The target is the stress responsive alpha-beta barrel domain-containing protein from Vandammella animalimorsus.

Target sequence: MQLHIVLMAFHATPSDELQQHIDTAFRRMPALCEGLLRYELVKNHSSTSAQYSHALLSVFASPGHLSAYRVSPEHDALMQLLKPHVREIVVLDTPWPASLSTLPA

Starting nanobody binder, numbered sequentially: QVQLVESGGGLVQAGDSLRLSCAASGRDFSRYDMGWFRQAPGKERERVASIDYNGRYTDYADSVKGRFTISRDNAKRTLYLQMNTLKPEDTAVYYCAAANELGDYYWGQGTQVTVSS

Predicted structure:
């Protein structure tokens, strides 16, 4: 499994309406992309990195599925929705840590 | 910015092989994941194969698995699709695409592949 995390800084705090459109677009992605096991848009509550107000937390079945996702038209459509609103992103890609598979539910 | 140019398409007979190339211009080819897509007349564009930025990981559509091989040569800035055992159903315009982690996304103009019975 492959862990894919994206921290996002917006130009301005999204309005409630924009936030709902973004949530809907993210929610649709697992049905559109093969091997996309988890796909969660979350809010950042840290005080030292508050400019990155949102994060995508995602898990792919393999690095190959992550690569196919990145070149997909569905991913491009999501990026086009975000582009006018997102000032900066920071990406972490790493193999899924085996230690996380042993944590209680 | 990246420009992508496909070549190698043509008219072939069922059972033949064909190799497509996609030449990339611009910087940082080795930072782009890449894929081949195809679109037949009256149908939606579909993914054929994809490959990560350094060529370690590939993925194939079920319809081409075992017949097609995607590869890349980062020194030559070129993406390839080796198409073996071609069928009439493989007739389409073939496009290469490139995407990086920052959301940059590029397409070529396509090359026609026609497979006669």
């Amino acid at each position: 499994m492959q862990l894919h995390i994206v921290l996002m800084a917006f130009h301005a705090t999204p309005s409630d309406e924009l936030q709902q459109h973004i949530d809907t677009a993210f929610r649709r992605m697992p049905a559109l992309c093969e091997g996309l096991l988890r796909y969660e848009l979350v809010k950042n509550h840290s005080s030292t990195s508050a400019q990155y107000s949102h994060a995508l937390l995602s898990v792919f079945a393999s690095p190959g599925h992550l690569s196919a996702y990145r070149v997909s038209p569905e991913h491009d459509a999501l990026m086009q929705l975000l582009k006018p609103h997102v000032r900066e992103i920071v990406v972490l890609d790493t193999p899924w840590p085996a230690s996380l598979s042993t944590l209680p539910a | 910015q990246v420009q992508l140019v496909e070549s190698g398409g043509g008219l072939v007979q069922a059972g033949d092989s064909l190799r497509l190339s996609c030449a990339a211009s611009g910087r940082d080819f080795s930072r782009y994941d890449m894929g081949w897509f195809r679109q037949a007349p009256g149908k939606e564009r579909e993914r054929v194969a994809s490959i990560d930025y350094n060529g370690r990981y590939t993925d194939y559509a079920d319809s081409v698995k075992g017949r097609f091989t995607i590869s890349r040569d980062n020194a030559k800035r070129t993406l390839y699709l080796q198409m073996n055992t071609l069928k009439p159903e493989d007739t389409a315009v073939y496009y290469c695409a490139a995407a990086n982690e920052l959301g940059d996304y590029y397409w070529g103009q396509g090359t026609q592949v026609t497979v006669s019975s």

All structures and binding effects described here are computational predictions, and none is measured experimentally.

## Variant 1: Y105→F

Binder Y105, in CDR3, lies against target V71, S72 and D76 and hydrogen-bonds to the V71 backbone. Y105→F is modeled here, and it appears to enhance binding. The ring keeps its neighbors without the hydrogen bond, while binder D104 gains a salt bridge to target K83 and binder W107 reaches target P73. The ring therefore seems to matter more than the hydroxyl. This variant becomes the working design.

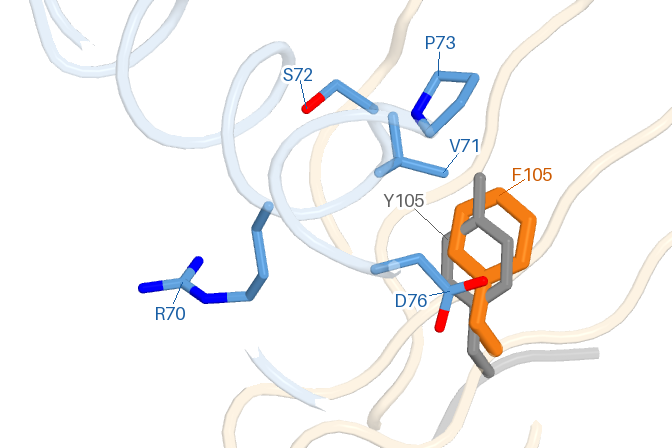
Y105→F near target V71, S72 and D76, with the old side chain gray, the new one orange and target residues blue. These views use one predicted model apiece and draw its polar contacts as dashes; the text follows the consensus of the predictions, so the two can differ.

## Variant 2: S50→V and E101→D

Binder S50 (CDR2) touches target A68, and binder E101 (CDR3) touches target R70 and V91, close to the like-charged D93. Against the working design, the variant is predicted to bind more tightly. V50 contacts target S67 as well as A68, and D101 forms a salt bridge with target R70. Added nonpolar contact and a better-placed carboxylate could each contribute. Both mutations are carried forward.

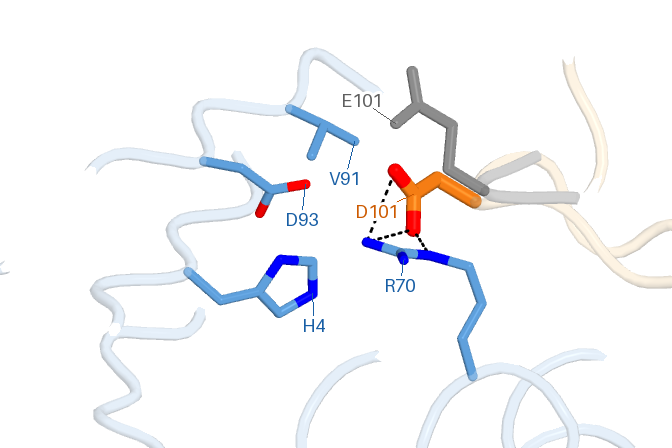
E101→D beside target R70, V91 and D93.

## Variant 3: D33→R

Binder D33, in CDR1, hydrogen-bonds to target S67 and forms a salt bridge with target R70. With D33→R, the predicted interaction is greatly weakened. No reliable pose emerges, but replacing a charge partner of R70 with another arginine would plausibly cause repulsion. D33 is retained.

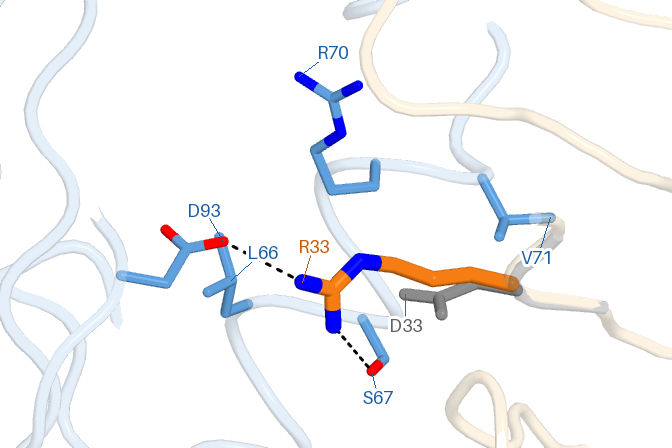
D33→R near target S67, R70 and V71.

## Variant 4: V50→Y

Binder V50 sits against target S67 and A68. Carrying V50→Y, the binder falls far short of the working design in predicted binding. The tyrosine touches target A68 and V71, but binder R47, D59 and G103 lose their links to target A68, G64 and Q80, respectively. The ring is probably too bulky to sit this close to the helix, and V50 stays.

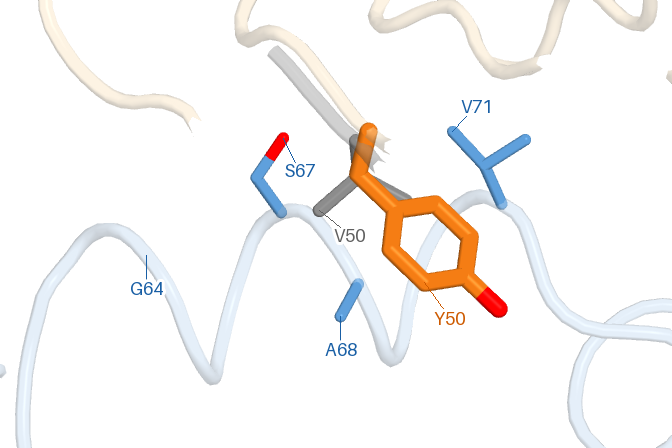
V50→Y beside target S67, A68 and V71.

## Variant 5: D101→F and F105→S

Binder D101 pairs with target R70 and touches V91, while binder F105 covers target V71, S72 and D76. With these mutations, the modeled complex weakens sharply. F101 still touches R70 but cannot form a salt bridge, and S105 offers only a hydrogen bond to D76. Losing either the charge pair or the ring could be responsible. Neither mutation is kept.

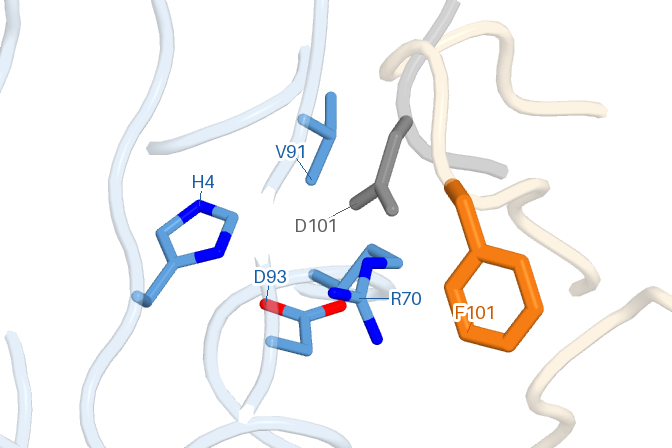
D101→F near target R70, V91 and D93.

## Variant 6: D33→W and F105→H

Binder D33 engages target S67 and R70, and binder F105 rests against target V71, S72 and D76. Swapping in tryptophan and histidine is expected to leave a much weaker binder. W33 hydrogen-bonds to S67 but lacks the salt bridge; H105 hydrogen-bonds to the V71 backbone but leaves S72. These hydrogen bonds apparently do not make up for the lost charge and nonpolar surface, and the pair is dropped.

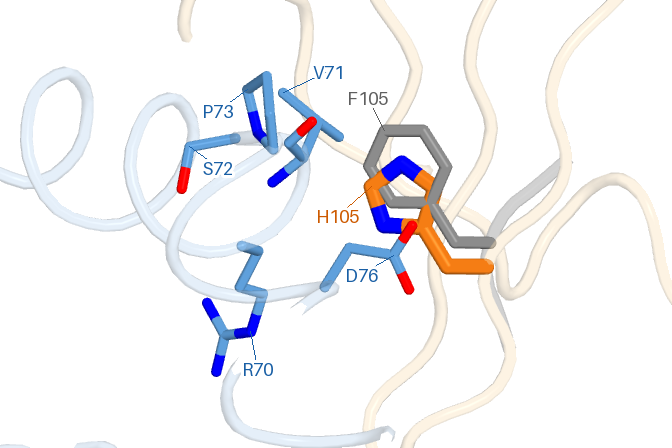
F105→H beside target V71, S72 and D76.

## Variant 7: Y57→S and A99→H

Binder Y57 (CDR2) contacts target P63, and binder A99 (CDR3) contacts target V71. Modeled together, Y57→S and A99→H appear to impair binding severely. The pose is too uncertain to assign contacts. Serine may be too small to reach P63, or histidine too large beside V71. The working design is unchanged.

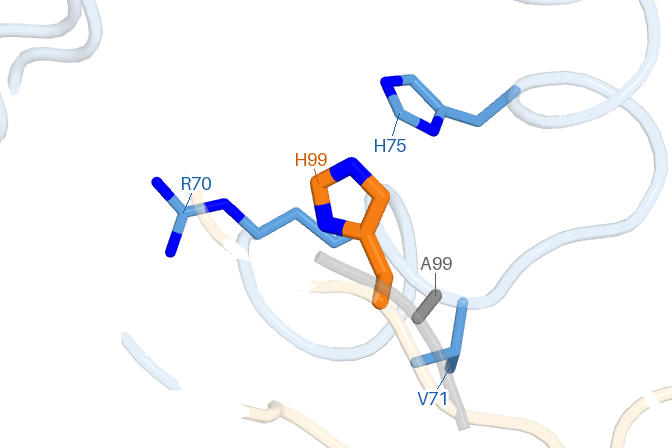
A99→H near target R70, V71 and H75.

## Variant 8: D33→S and L102→K

Binder D33 bonds with target S67 and R70, while binder L102, in CDR3, meets target I89. Compared with the working design, the variant is predicted to bind far more weakly. S33 touches R70 without the salt bridge or the hydrogen bond to S67, and K102 only grazes I89. Removing a charge pair and placing a charge near a hydrophobic residue may both be costly. Both mutations are discarded.

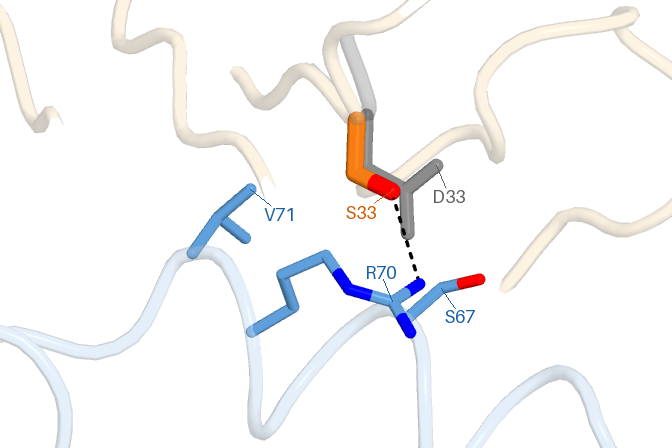
D33→S beside target S67, R70 and V71.

## Variant 9: V50→Q and Y57→M

In CDR2, binder V50 touches target S67 and A68, and binder Y57 touches target P63. In this variant, the computed interaction is much weaker. Q50 adds a hydrogen bond to S67, M57 contacts target G64 instead of P63, and binder D101 loses its salt bridge to target R70. The longer, flexible side chains may unsettle how the binder seats on the helix. Neither is adopted.

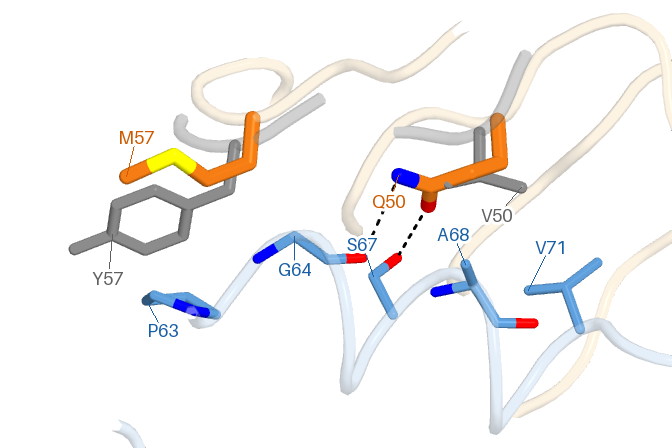
V50→Q and Y57→M near target P63, G64, S67 and A68.

## Variant 10: F105→I

Binder F105 spans target V71, S72 and D76. The binder carrying F105→I substantially underperforms the working design in predicted binding. Isoleucine keeps only the D76 contact; elsewhere, binder D101 loses its salt bridge to target R70 and binder L102 leaves target I89. Hydrophobicity alone seems insufficient, perhaps because a flat ring also helps position CDR3. F105 remains.

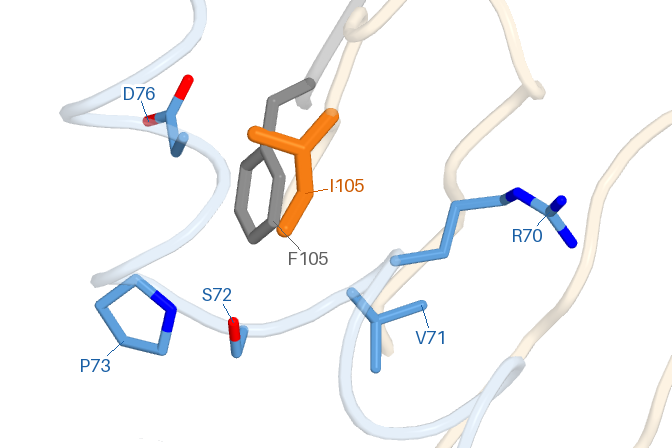
F105→I beside target V71, S72 and D76.

## Variant 11: N100→Q and D101→M

Binder N100 (CDR3) lies at the edge of target R70 and H75, and binder D101 forms a salt bridge with R70. Owing to these mutations, the predicted complex weakens greatly. No dependable binding mode is obtained. Loss of the carboxylate is a plausible cause, although the longer glutamine could also interfere. The pair is set aside.

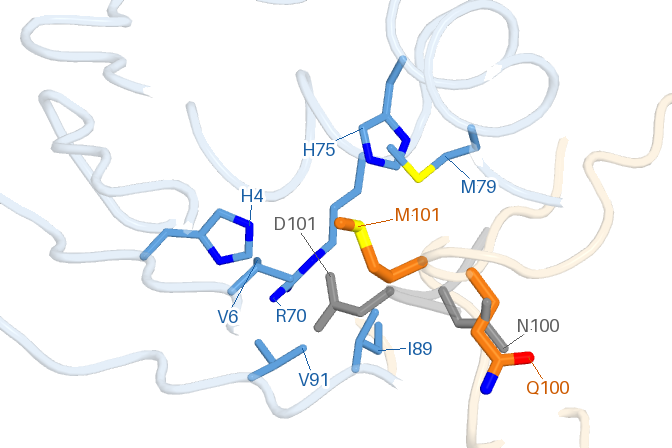
N100→Q and D101→M near target R70, H75 and V91.

## Variant 12: Y57→H and D59→Y

Binder Y57 contacts target P63. Binder D59, also in CDR2, touches target G64 and, in the starting design, lies near the like-charged target E34. Swapping in histidine and tyrosine is expected to make a stronger binder. H57 keeps the P63 contact, while Y59 hydrogen-bonds to E34 and spreads over target G64, H65 and A68. Binder R47 also gains a hydrogen bond to the A68 backbone. The contacts point toward Y59, though neither mutation is tested alone. Both enter the working design.

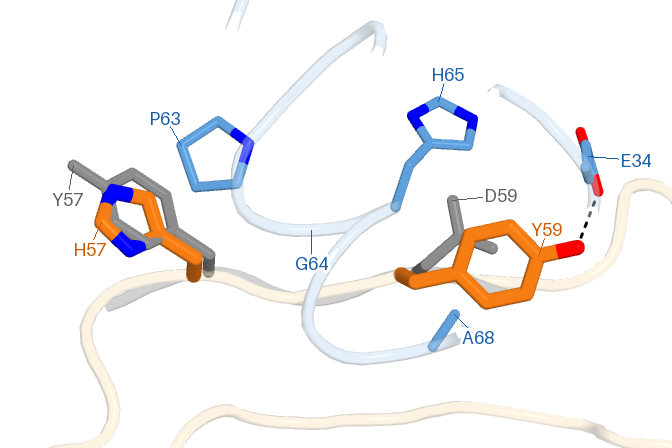
Y57→H and D59→Y beside target E34, P63, G64, H65 and A68.

## Variant 13: T58→F and F105→W

Binder T58 (CDR2) only brushes target G64, while binder F105 lies across target V71, S72 and D76. T58→F and F105→W, modeled together, appear to reduce binding greatly. F58 remains peripheral, and W105 keeps the old contacts and adds a hydrogen bond to the V71 backbone. Binder Y59 loses touch with G64, but the contacts do not explain so large a drop. Neither mutation is retained.

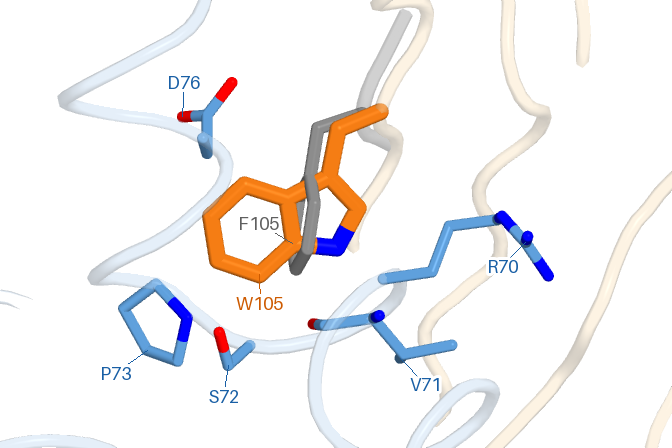
F105→W near target V71, S72 and D76.

## Variant 14: G35→D and N100→K

Binder G35 (CDR1) makes marginal contact with target V71, as binder N100 does with target R70 and H75. Relative to the working design, predicted binding is far weaker. The model finds no trustworthy pose. Aspartate may be crowded beside the nonpolar V71, or lysine repelled by R70. The working design stands.

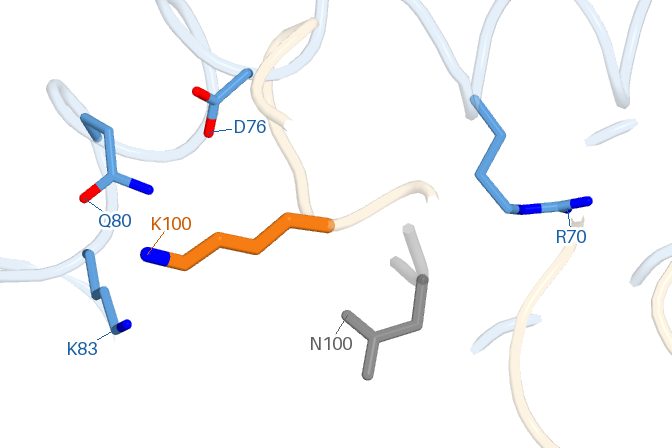
N100→K near target R70, D76, Q80 and K83, with the variant laid onto the earlier design's pose.

## Variant 15: D33→A and D101→E

Binder D33 and D101 each form a salt bridge with target R70. With D33→A and a return to glutamate at 101, the modeled interaction is greatly weakened. A33 only skims target V71, and E101 makes faint contact with target M79 and I89. Neither pairs with R70, which probably explains the decline and suggests that side-chain length matters at 101. Both aspartates stay.

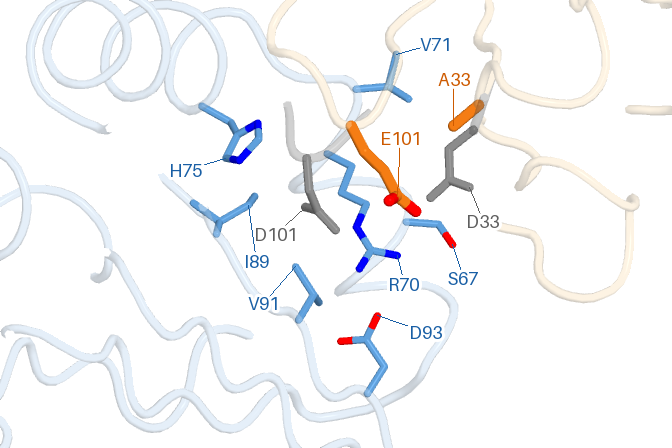
D33→A and D101→E near target S67, R70, I89 and V91.

## Variant 16: D33→V

Binder D33 makes polar bonds to target S67 and R70. Bearing D33→V, the binder trails the working design by a wide margin in predicted binding. Valine touches target S67, R70 and V71 but forms neither the hydrogen bond nor the salt bridge. As the sole mutation, it suggests that nonpolar contact cannot replace the carboxylate. It is not kept.

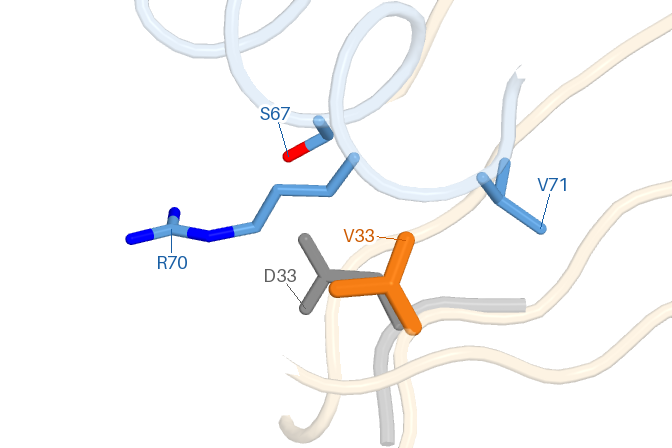
D33→V beside target S67, R70 and V71.

## Variant 17: D33→S and D104→E

Binder D33 links to target S67 and R70, while binder D104 (CDR3) now has only slight contact with target K83. With both changed, the computed complex weakens considerably. S33 makes only glancing contact with target R70 and V71, and E104 finds no consistent partner. The result fits the other losses of D33, although E104 may contribute. Neither is carried forward.

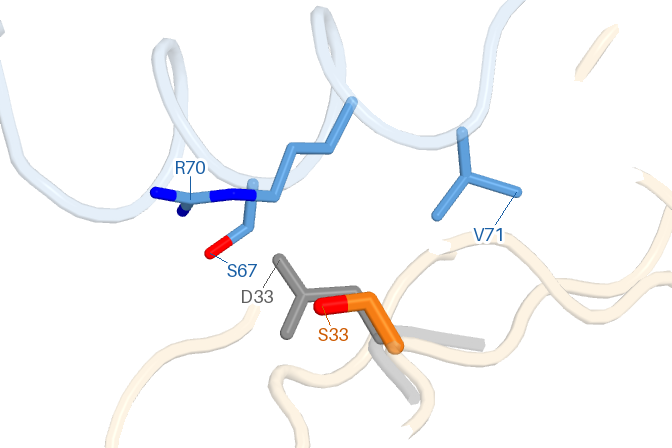
D33→S near target S67, R70 and V71.

## Variant 18: T58→I and F105→L

Binder T58 sits at the fringe of target G64, and binder F105 covers target V71, S72 and D76. Introducing isoleucine and leucine is expected to give a far weaker binder. I58 stays marginal. L105 keeps the old contacts and adds target P73, yet binder D101 loses its salt bridge to target R70. Leucine may seat CDR3 differently, though an effect of I58 cannot be excluded. Both are dropped.

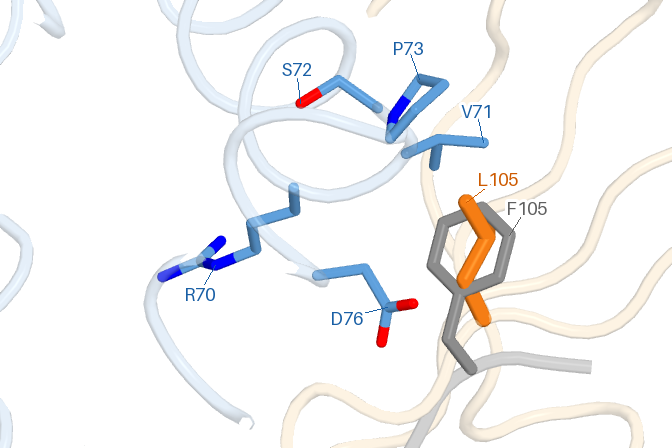
F105→L beside target V71, S72, P73 and D76.

## Final design and target preferences

The best design is variant 12, which carries S50→V, Y57→H, D59→Y, E101→D and Y105→F. It has a confidently modeled interface and is predicted to bind far better than the starting nanobody.

Final sequence: QVQLVESGGGLVQAGDSLRLSCAASGRDFSRYDMGWFRQAPGKERERVAVIDYNGRHTYYADSVKGRFTISRDNAKRTLYLQMNTLKPEDTAVYYCAAANDLGDFYWGQGTQVTVSS

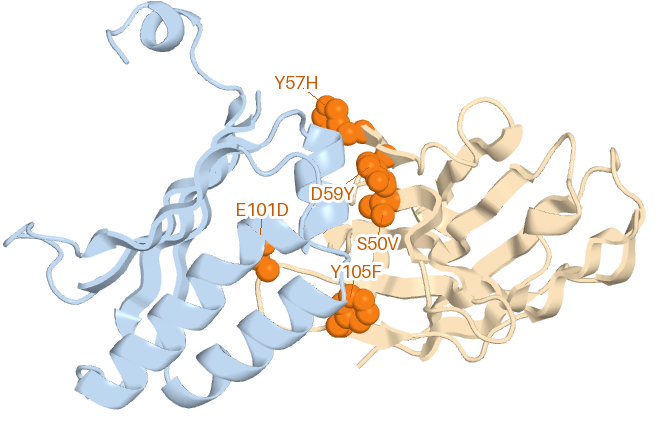
The final complex, with the target pale blue, the binder pale orange and side chains that differ from the start as orange spheres.

The predictions favor aspartates at binder positions 33 and 101, both paired with target R70, with D33 also hydrogen-bonding to target S67. At binder position 105 they favor phenylalanine across target V71, S72 and D76. Along the target's P63–A68 helix, they favor a compact valine at binder position 50, a ring at 57 against P63, and a tyrosine at 59 that reaches target E34. Binder F37, R47, A99, L102 and G103 complete the interface, though none is varied alone.

The predictions argue against removing or reversing the negative charge near target R70, placing a bulky ring at binder position 50, and putting a branched aliphatic side chain at 105. Added hydrogen bonds or contacts bring no predicted benefit in variants that lose a salt bridge to R70.